The target is a DUF4102 domain-containing protein: MAKKIVELKSKRKVELKEMSLDDIDFCNDSTLLKTDADGNPYIVGMSKSRTAWLRRGIKGGDFKSFKIENGFACDSALKELTEDEKNELIPLIQAHQQLGE

The starting design is a 76-residue minibinder: DTRYQEHVKRLWYRMLAMFEEKLRTDPDISKKNLRTHIAAIDKAIDTQLQYLPPMPEVIAAQRAVRAEVAAVLAAK

Backbone model:
């Protein structure tokens, strides 16, 4: 697949990764409906899923200290992103996985 | 809408359906349980606004069920 680089409103360029099915499943399945001991339903893992999309869905770009650690984007690179950049980037990562078909 | 947004929407509708079913089937539901339901709905709305684009139809459904739970709580 051709290299995919997106440019955020901040002008930061980010190279998107073609994620494996296992990575996509992990991101989706990290947000779950659970029940407590009294049978009350609650939702967990939305913050975990957000971080998982970022960690698994980028492989480079305009970062001070980007590297791959254990197959994923390093935490220091993720910390360089503002919340606005994360909000813009996550849908782009998700849409990129859908284009592979 | 992304596939993740659709996933989360389905989970929220399932949670709301579970609250409504509990109200219909458990006439002895405790005030504590009802307050827990309200808190869970409020957290879901806050989380949606923090992490996702607002989905007005989901928020409207969440608020409608919240009002139903609150009415049952007030009647006890």
């Amino acid at each position: 697949m051709a290299k995919k680089i997106v440019e955020l409103k901040s002008k930061r360029k980010v190279e998107l990764k073609e994620m494996s099915l296992d990575d996509i499943d992990f991101c989706n399945d990290s947000t779950l409906l659970k029940t407590d001991a009294d049978g009350n339903p609650y939702i967990v893992g939305m913050s975990k899923s957000r971080t998982a999309w970022l960690r698994r869905g980028i492989k480079g770009g305009d970062f001070k200290s980007f590297k791959i650690e254990n197959g994923f984007a390093c935490d220091s690179a993720l910390k360089e992103l503002t919340e606005d950049e994360k909000n813009e980037l996550i849908p782009l990562i998700q849409a990129h996985q859908q284009l592979g078909e | 809408d992304t596939r993740y947004q659709e996933h989360v929407k389905r989970l929220w509708y399932r949670m709301l359906a579970m609250f409504e079913e509990k109200l219909r089937t458990d006439p002895d539901i405790s005030k504590k349980n009802l307050r827990t339901h309200i808190a869970a709905i409020d957290k879901a709305i806050d989380t949606q606004l923090q992490y996702l684009p607002p989905m007005p139809e989901v928020i409207a459904a969440q608020r409608a069920v919240r009002a139903e739970v609150a009415a049952v709580l007030a009647a006890k």

The site spans target strands carrying L32, L33, P41, Y42 and I43, and helices carrying N28, M46, W53 and Q94. The binder's first helix lies across both regions and hydrogen bonds to the target's loop residue T31, while its second helix meets the target's N40, M46 and R50. All structures and changes in binding described here are computed predictions, not laboratory measurements. Each round makes one mutation in the binder and compares the result with the running best.

Q: What does A to I at position 40, in the second helix, do?

A: It is predicted to strengthen binding and is carried forward. Alanine only grazes the target's P41, whereas isoleucine rests against the target's Y42. The larger hydrophobic side chain probably gains more than is lost when binder T36 leaves target N40.

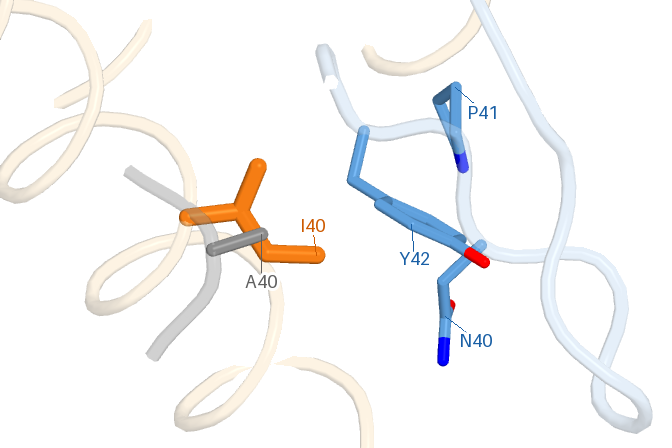
A to I at position 40 near target N40, P41 and Y42, with the old side chain gray, the new one orange and target residues blue. In every panel, a dashed line is a polar contact in that particular model; some don't hold up in repeat predictions, and the text doesn't count them.

Q: How does Y to T at position 4, in the first helix, fare?

A: This variant is a far poorer predicted binder and is dropped. Tyrosine sits among target N28, T31, S49, W53 and Q94, hydrogen bonding to T31. Threonine is probably too short to span that surface, though the variant has no reliable bound structure to inspect.

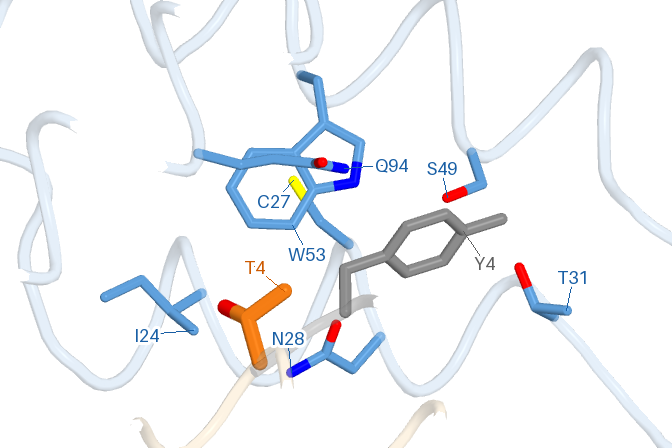
Y to T at position 4, with target N28, T31, S49, W53 and Q94.

Q: What about Y to Q at position 4?

A: It is expected to reduce affinity sharply, so Y4 stays. The binder's placement is again uncertain. Glutamine is longer than threonine and can hydrogen bond, but presumably cannot replace the broad, rigid ring.

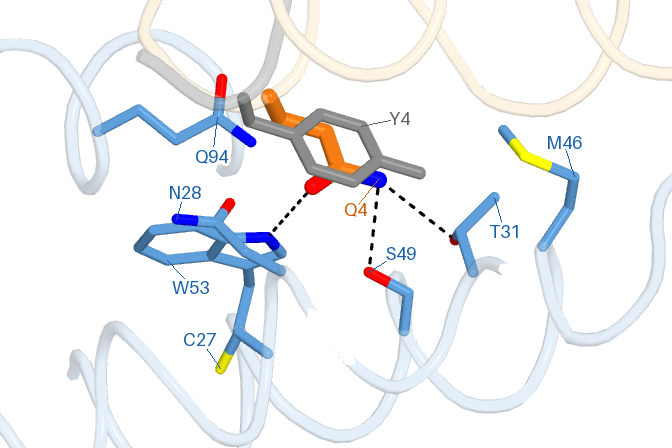
Y to Q at position 4, among target T31, S49, W53 and Q94.

Q: What follows from M to R at position 18, further along the first helix?

A: The variant is predicted to bind more weakly and is set aside. Arginine keeps methionine's contact with target P41 and adds a hydrogen bond to target T35. That bond may not repay the cost of drawing a charged group out of water beside a nonpolar surface.

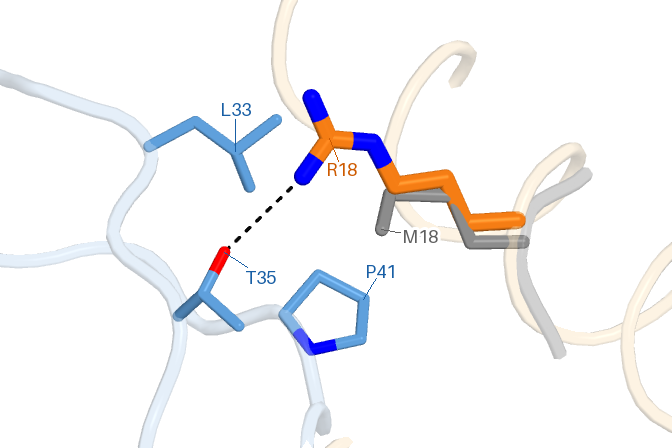
M to R at position 18, beside target L33, T35 and P41.

Q: How does V to F at position 8, in the first helix, affect binding?

A: It is predicted to weaken binding greatly, and valine is retained. In the running best, V8 lies against target M46. With phenylalanine the complex cannot be modelled with confidence; the ring may be too bulky for the space.

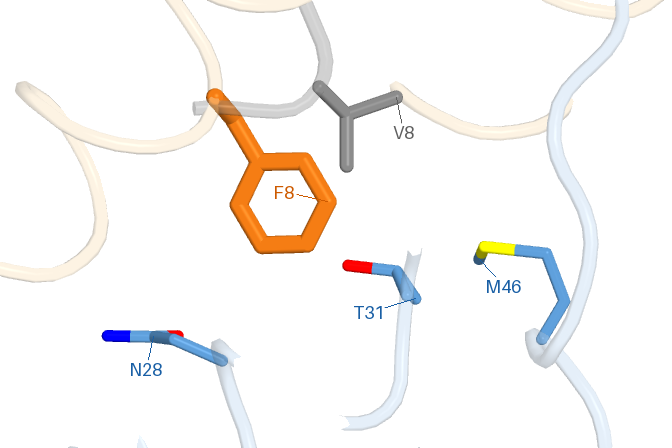
V to F at position 8, near target N28, T31 and M46.

Q: What happens with H to Y at position 7, next door?

A: The result is expected to be a much weaker binder and is not kept. Histidine hydrogen bonds to the target backbone at N28 and T31. Tyrosine touches T31 and keeps that bond but loses the one to N28, suggesting that its longer side chain cannot bridge the two.

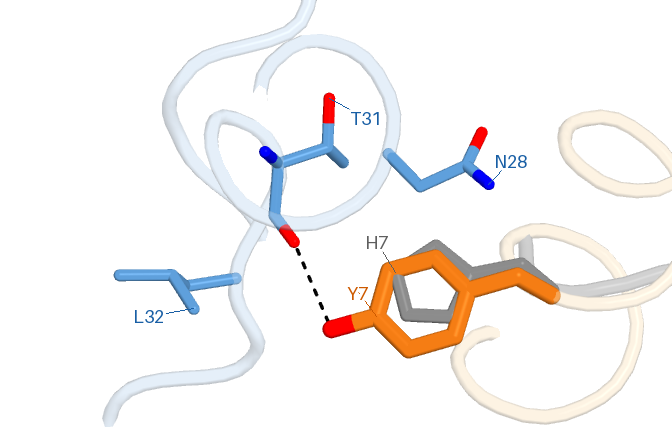
H to Y at position 7, with target N28, T31 and L32.

Q: What does Y to F at position 4 do?

A: Predicted binding weakens greatly, leaving the running best unchanged. Phenylalanine keeps the ring but lacks the hydroxyl available for hydrogen bonding to target T31. No dependable bound arrangement emerges, but together with the earlier rounds this suggests that the position needs both ring and hydroxyl.

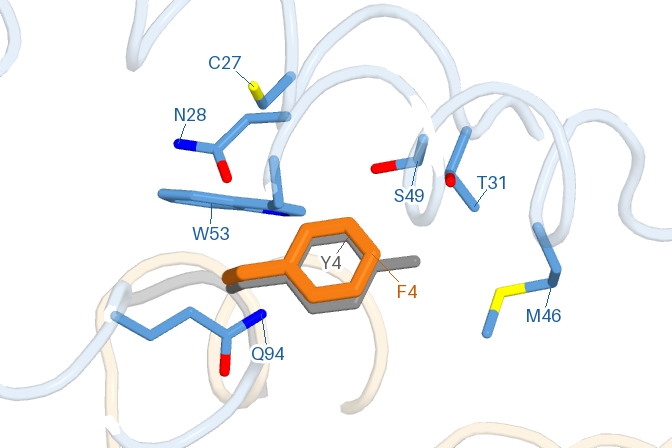
Y to F at position 4, beside target N28, T31, S49 and W53.

Q: How does H to N at position 7 compare?

A: It gives a far poorer predicted binder, so histidine remains. The new contacts are too uncertain to describe. Asparagine can sometimes mimic histidine's hydrogen bonding, but here it may lack the reach or geometry to link the target backbone at N28 and T31.

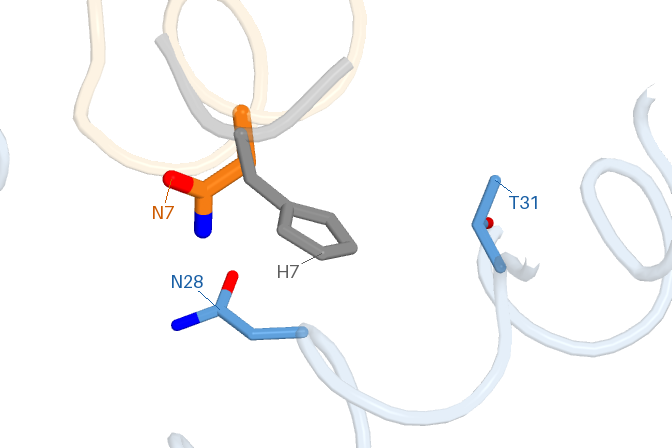
H to N at position 7, near target N28 and T31.

Q: What comes of T to D at position 47, in the second helix?

A: This mutation is expected to enhance affinity and joins I40 in the running best. Both side chains touch target M46, so the local contacts do not explain the gain. Elsewhere, binder N33 regains a hydrogen bond to target N40 that was present in the starting design, which may contribute.

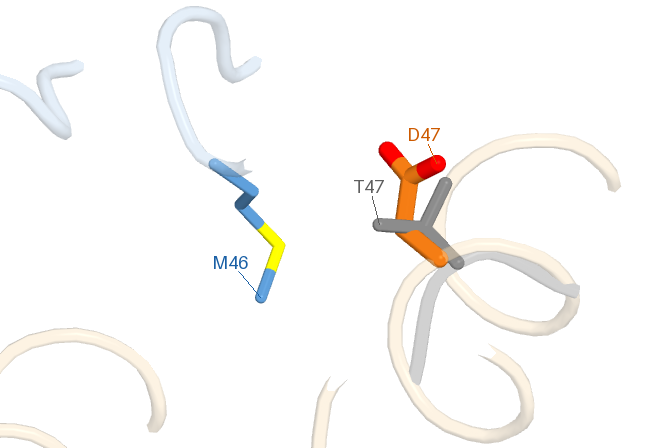
T to D at position 47, beside target M46.

Q: What is the effect of H to S at position 7?

A: The variant is predicted to bind more weakly and is dropped. Histidine's hydrogen bonds to the target backbone at N28 and T31 disappear, and serine makes no lasting contact in their place. It is probably too short to reach.

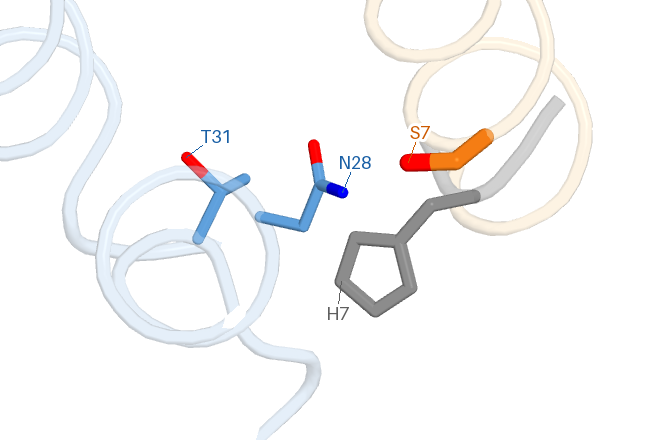
H to S at position 7, with target N28 and T31.

Q: What about L to R at position 52, in the loop after the second helix?

A: Affinity is expected to fall steeply, so leucine stays. Leucine leans on target M46, whereas arginine meets target P91 in an altered pose. Binder Y51 leaves target R50, and contacts near the binder's N-terminus rearrange. The charged side chain likely suits the nonpolar M46 patch poorly.

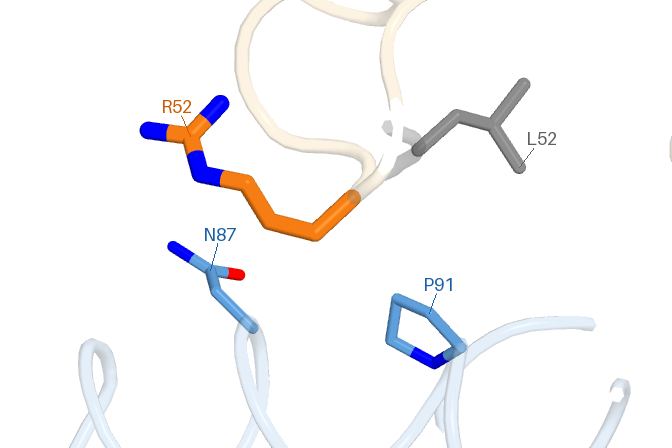
L to R at position 52, with the old binder overlaid on the new pose, near target N87 and P91.

Q: How does R to M at position 3, at the start of the first helix, fare?

A: The variant is predicted to bind much more tightly and becomes the running best. Arginine offers only a backbone hydrogen bond to target Q98. Methionine keeps it and settles against target W53, Q97 and Q98, while binder Y4 picks up contact with target Q94. A flexible, uncharged side chain plausibly suits the tryptophan surface better.

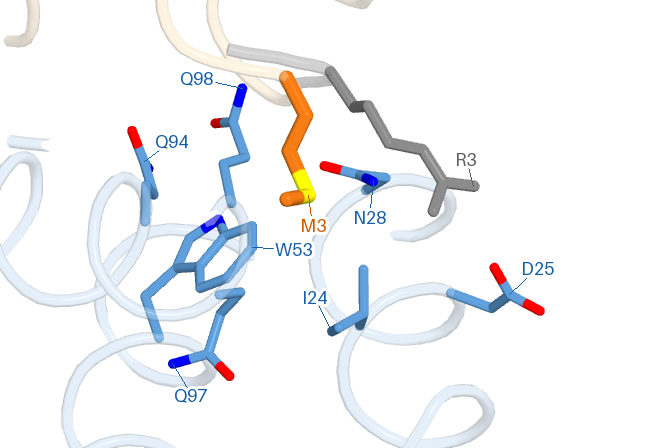
R to M at position 3, among target W53, Q94, Q97 and Q98.

Q: What does I to L at position 40 do?

A: Predicted binding is essentially unchanged, and isoleucine is kept. Either residue lies against target Y42, and with leucine binder T36 touches target N40 again. Hydrophobic bulk seems to matter more here than where the side chain branches.

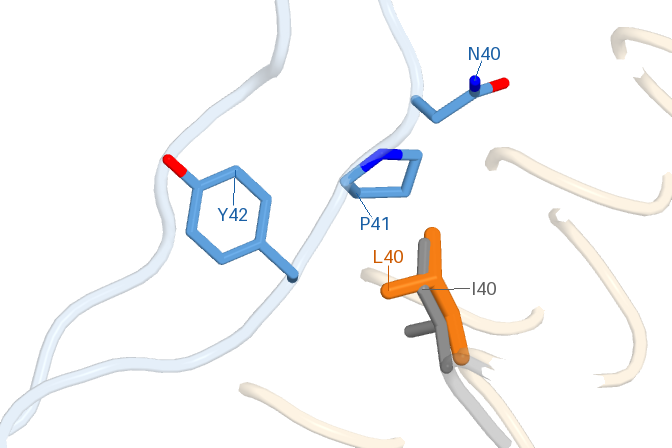
I to L at position 40, near target N40, P41 and Y42.

Q: What happens with V to S at position 8?

A: This is expected to be a far weaker binder and is set aside. Serine only brushes target M46, on which valine rests. Binder M3 also loses target W53, and binder N33 loses its bond to target N40. Taken with the phenylalanine round, this points to a need for a compact hydrophobic residue.

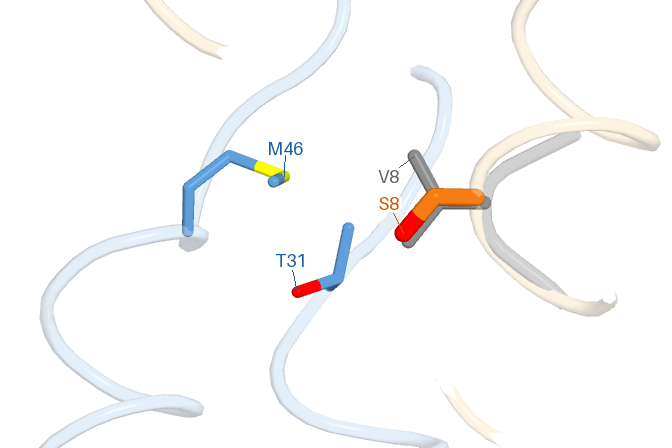
V to S at position 8, beside target T31 and M46.

Q: How does L to V at position 11, in the first helix, compare?

A: It is predicted to weaken binding severely, so leucine remains. Leucine reaches target T31, L32 and I43; valine keeps I43 but trades the others for L33. Binder M15 gains contact with target L33 and I43, while binder V8 loses target M46. The shorter side chain may change how the helix sits.

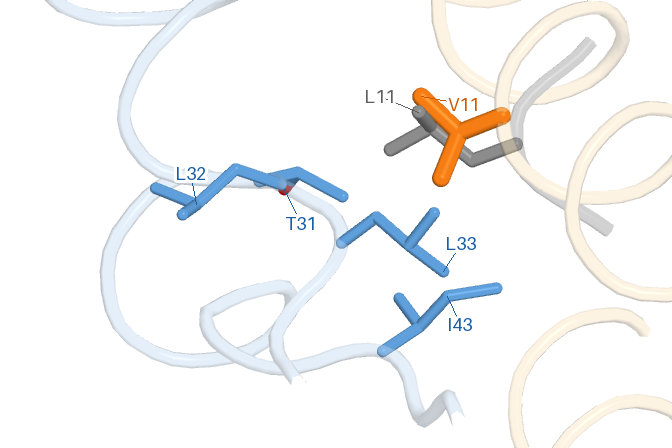
L to V at position 11, with target T31, L32, L33 and I43.

Q: What follows from M to L at position 18?

A: Expected affinity stays about level, and the running best keeps methionine. Both residues cover target P41, and binder T36 gains contact with target N40. Unlike arginine, leucine preserves the nonpolar character, which is probably why it is tolerated.

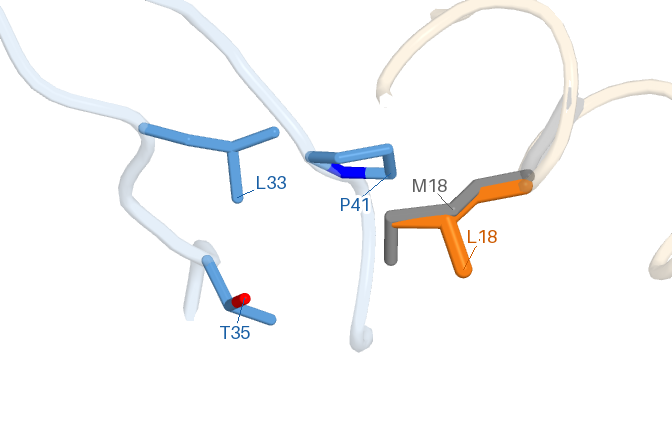
M to L at position 18, near target L33, T35 and P41.

Q: What is the effect of Y to W at position 51, in the second helix?

A: The variant is predicted to bind about as tightly and is not adopted. Tryptophan keeps tyrosine's contacts with target M46 and R50 and adds S47, while binder T36 meets target N40. Either aromatic ring appears sufficient.

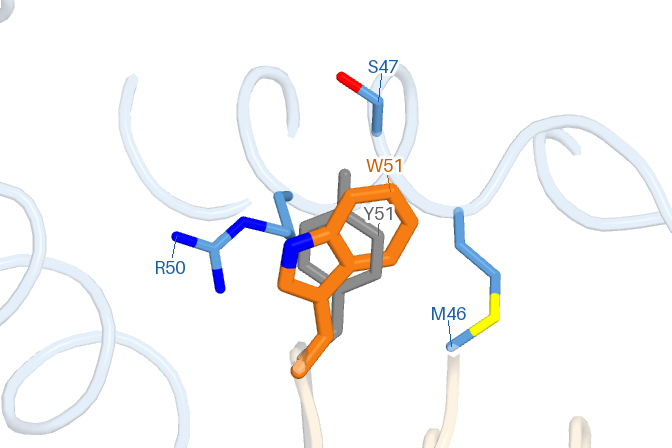
Y to W at position 51, beside target M46, S47 and R50.

The best design overall, a far better predicted binder than the start, combines R to M at position 3, A to I at position 40 and T to D at position 47: DTMYQEHVKRLWYRMLAMFEEKLRTDPDISKKNLRTHIAIIDKAIDDQLQYLPPMPEVIAAQRAVRAEVAAVLAAK

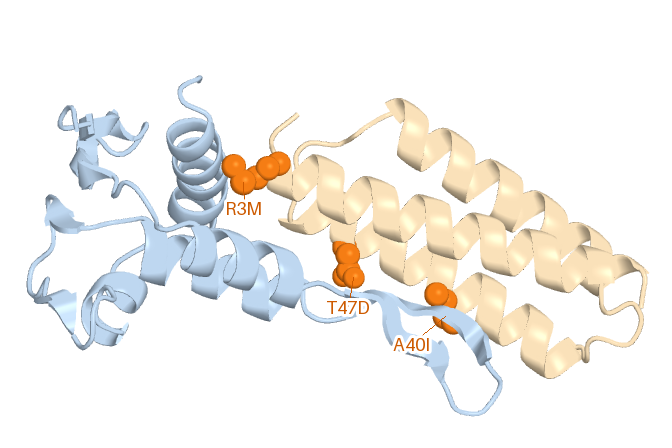
The whole final complex, with the target pale blue, the binder pale orange and side chains that differ from the start as orange spheres.

Q: What does this target want from a binder?

A: The predictions favor a closely fitted first helix. That means methionine at position 3 against target W53, tyrosine at 4 hydrogen bonding to target T31, and histidine at 7 bridging the target backbone at N28 and T31. They also favor compact valine at 8 on target M46 and leucine at 11 reaching target T31, L32 and I43. Every replacement tried at positions 4, 7, 8 and 11 is predicted to weaken binding, even the conservative ones.

Elsewhere the predictions allow more freedom: methionine or leucine at 18 on target P41, isoleucine or leucine at 40 on target Y42, and tyrosine or tryptophan at 51 on target M46 and R50. They prefer aspartate to threonine at 47, for unclear reasons, and favor keeping leucine at 52 against target M46. They argue against arginine at 3, 18 or 52, and against assuming that an added contact or hydrogen bond makes a better design.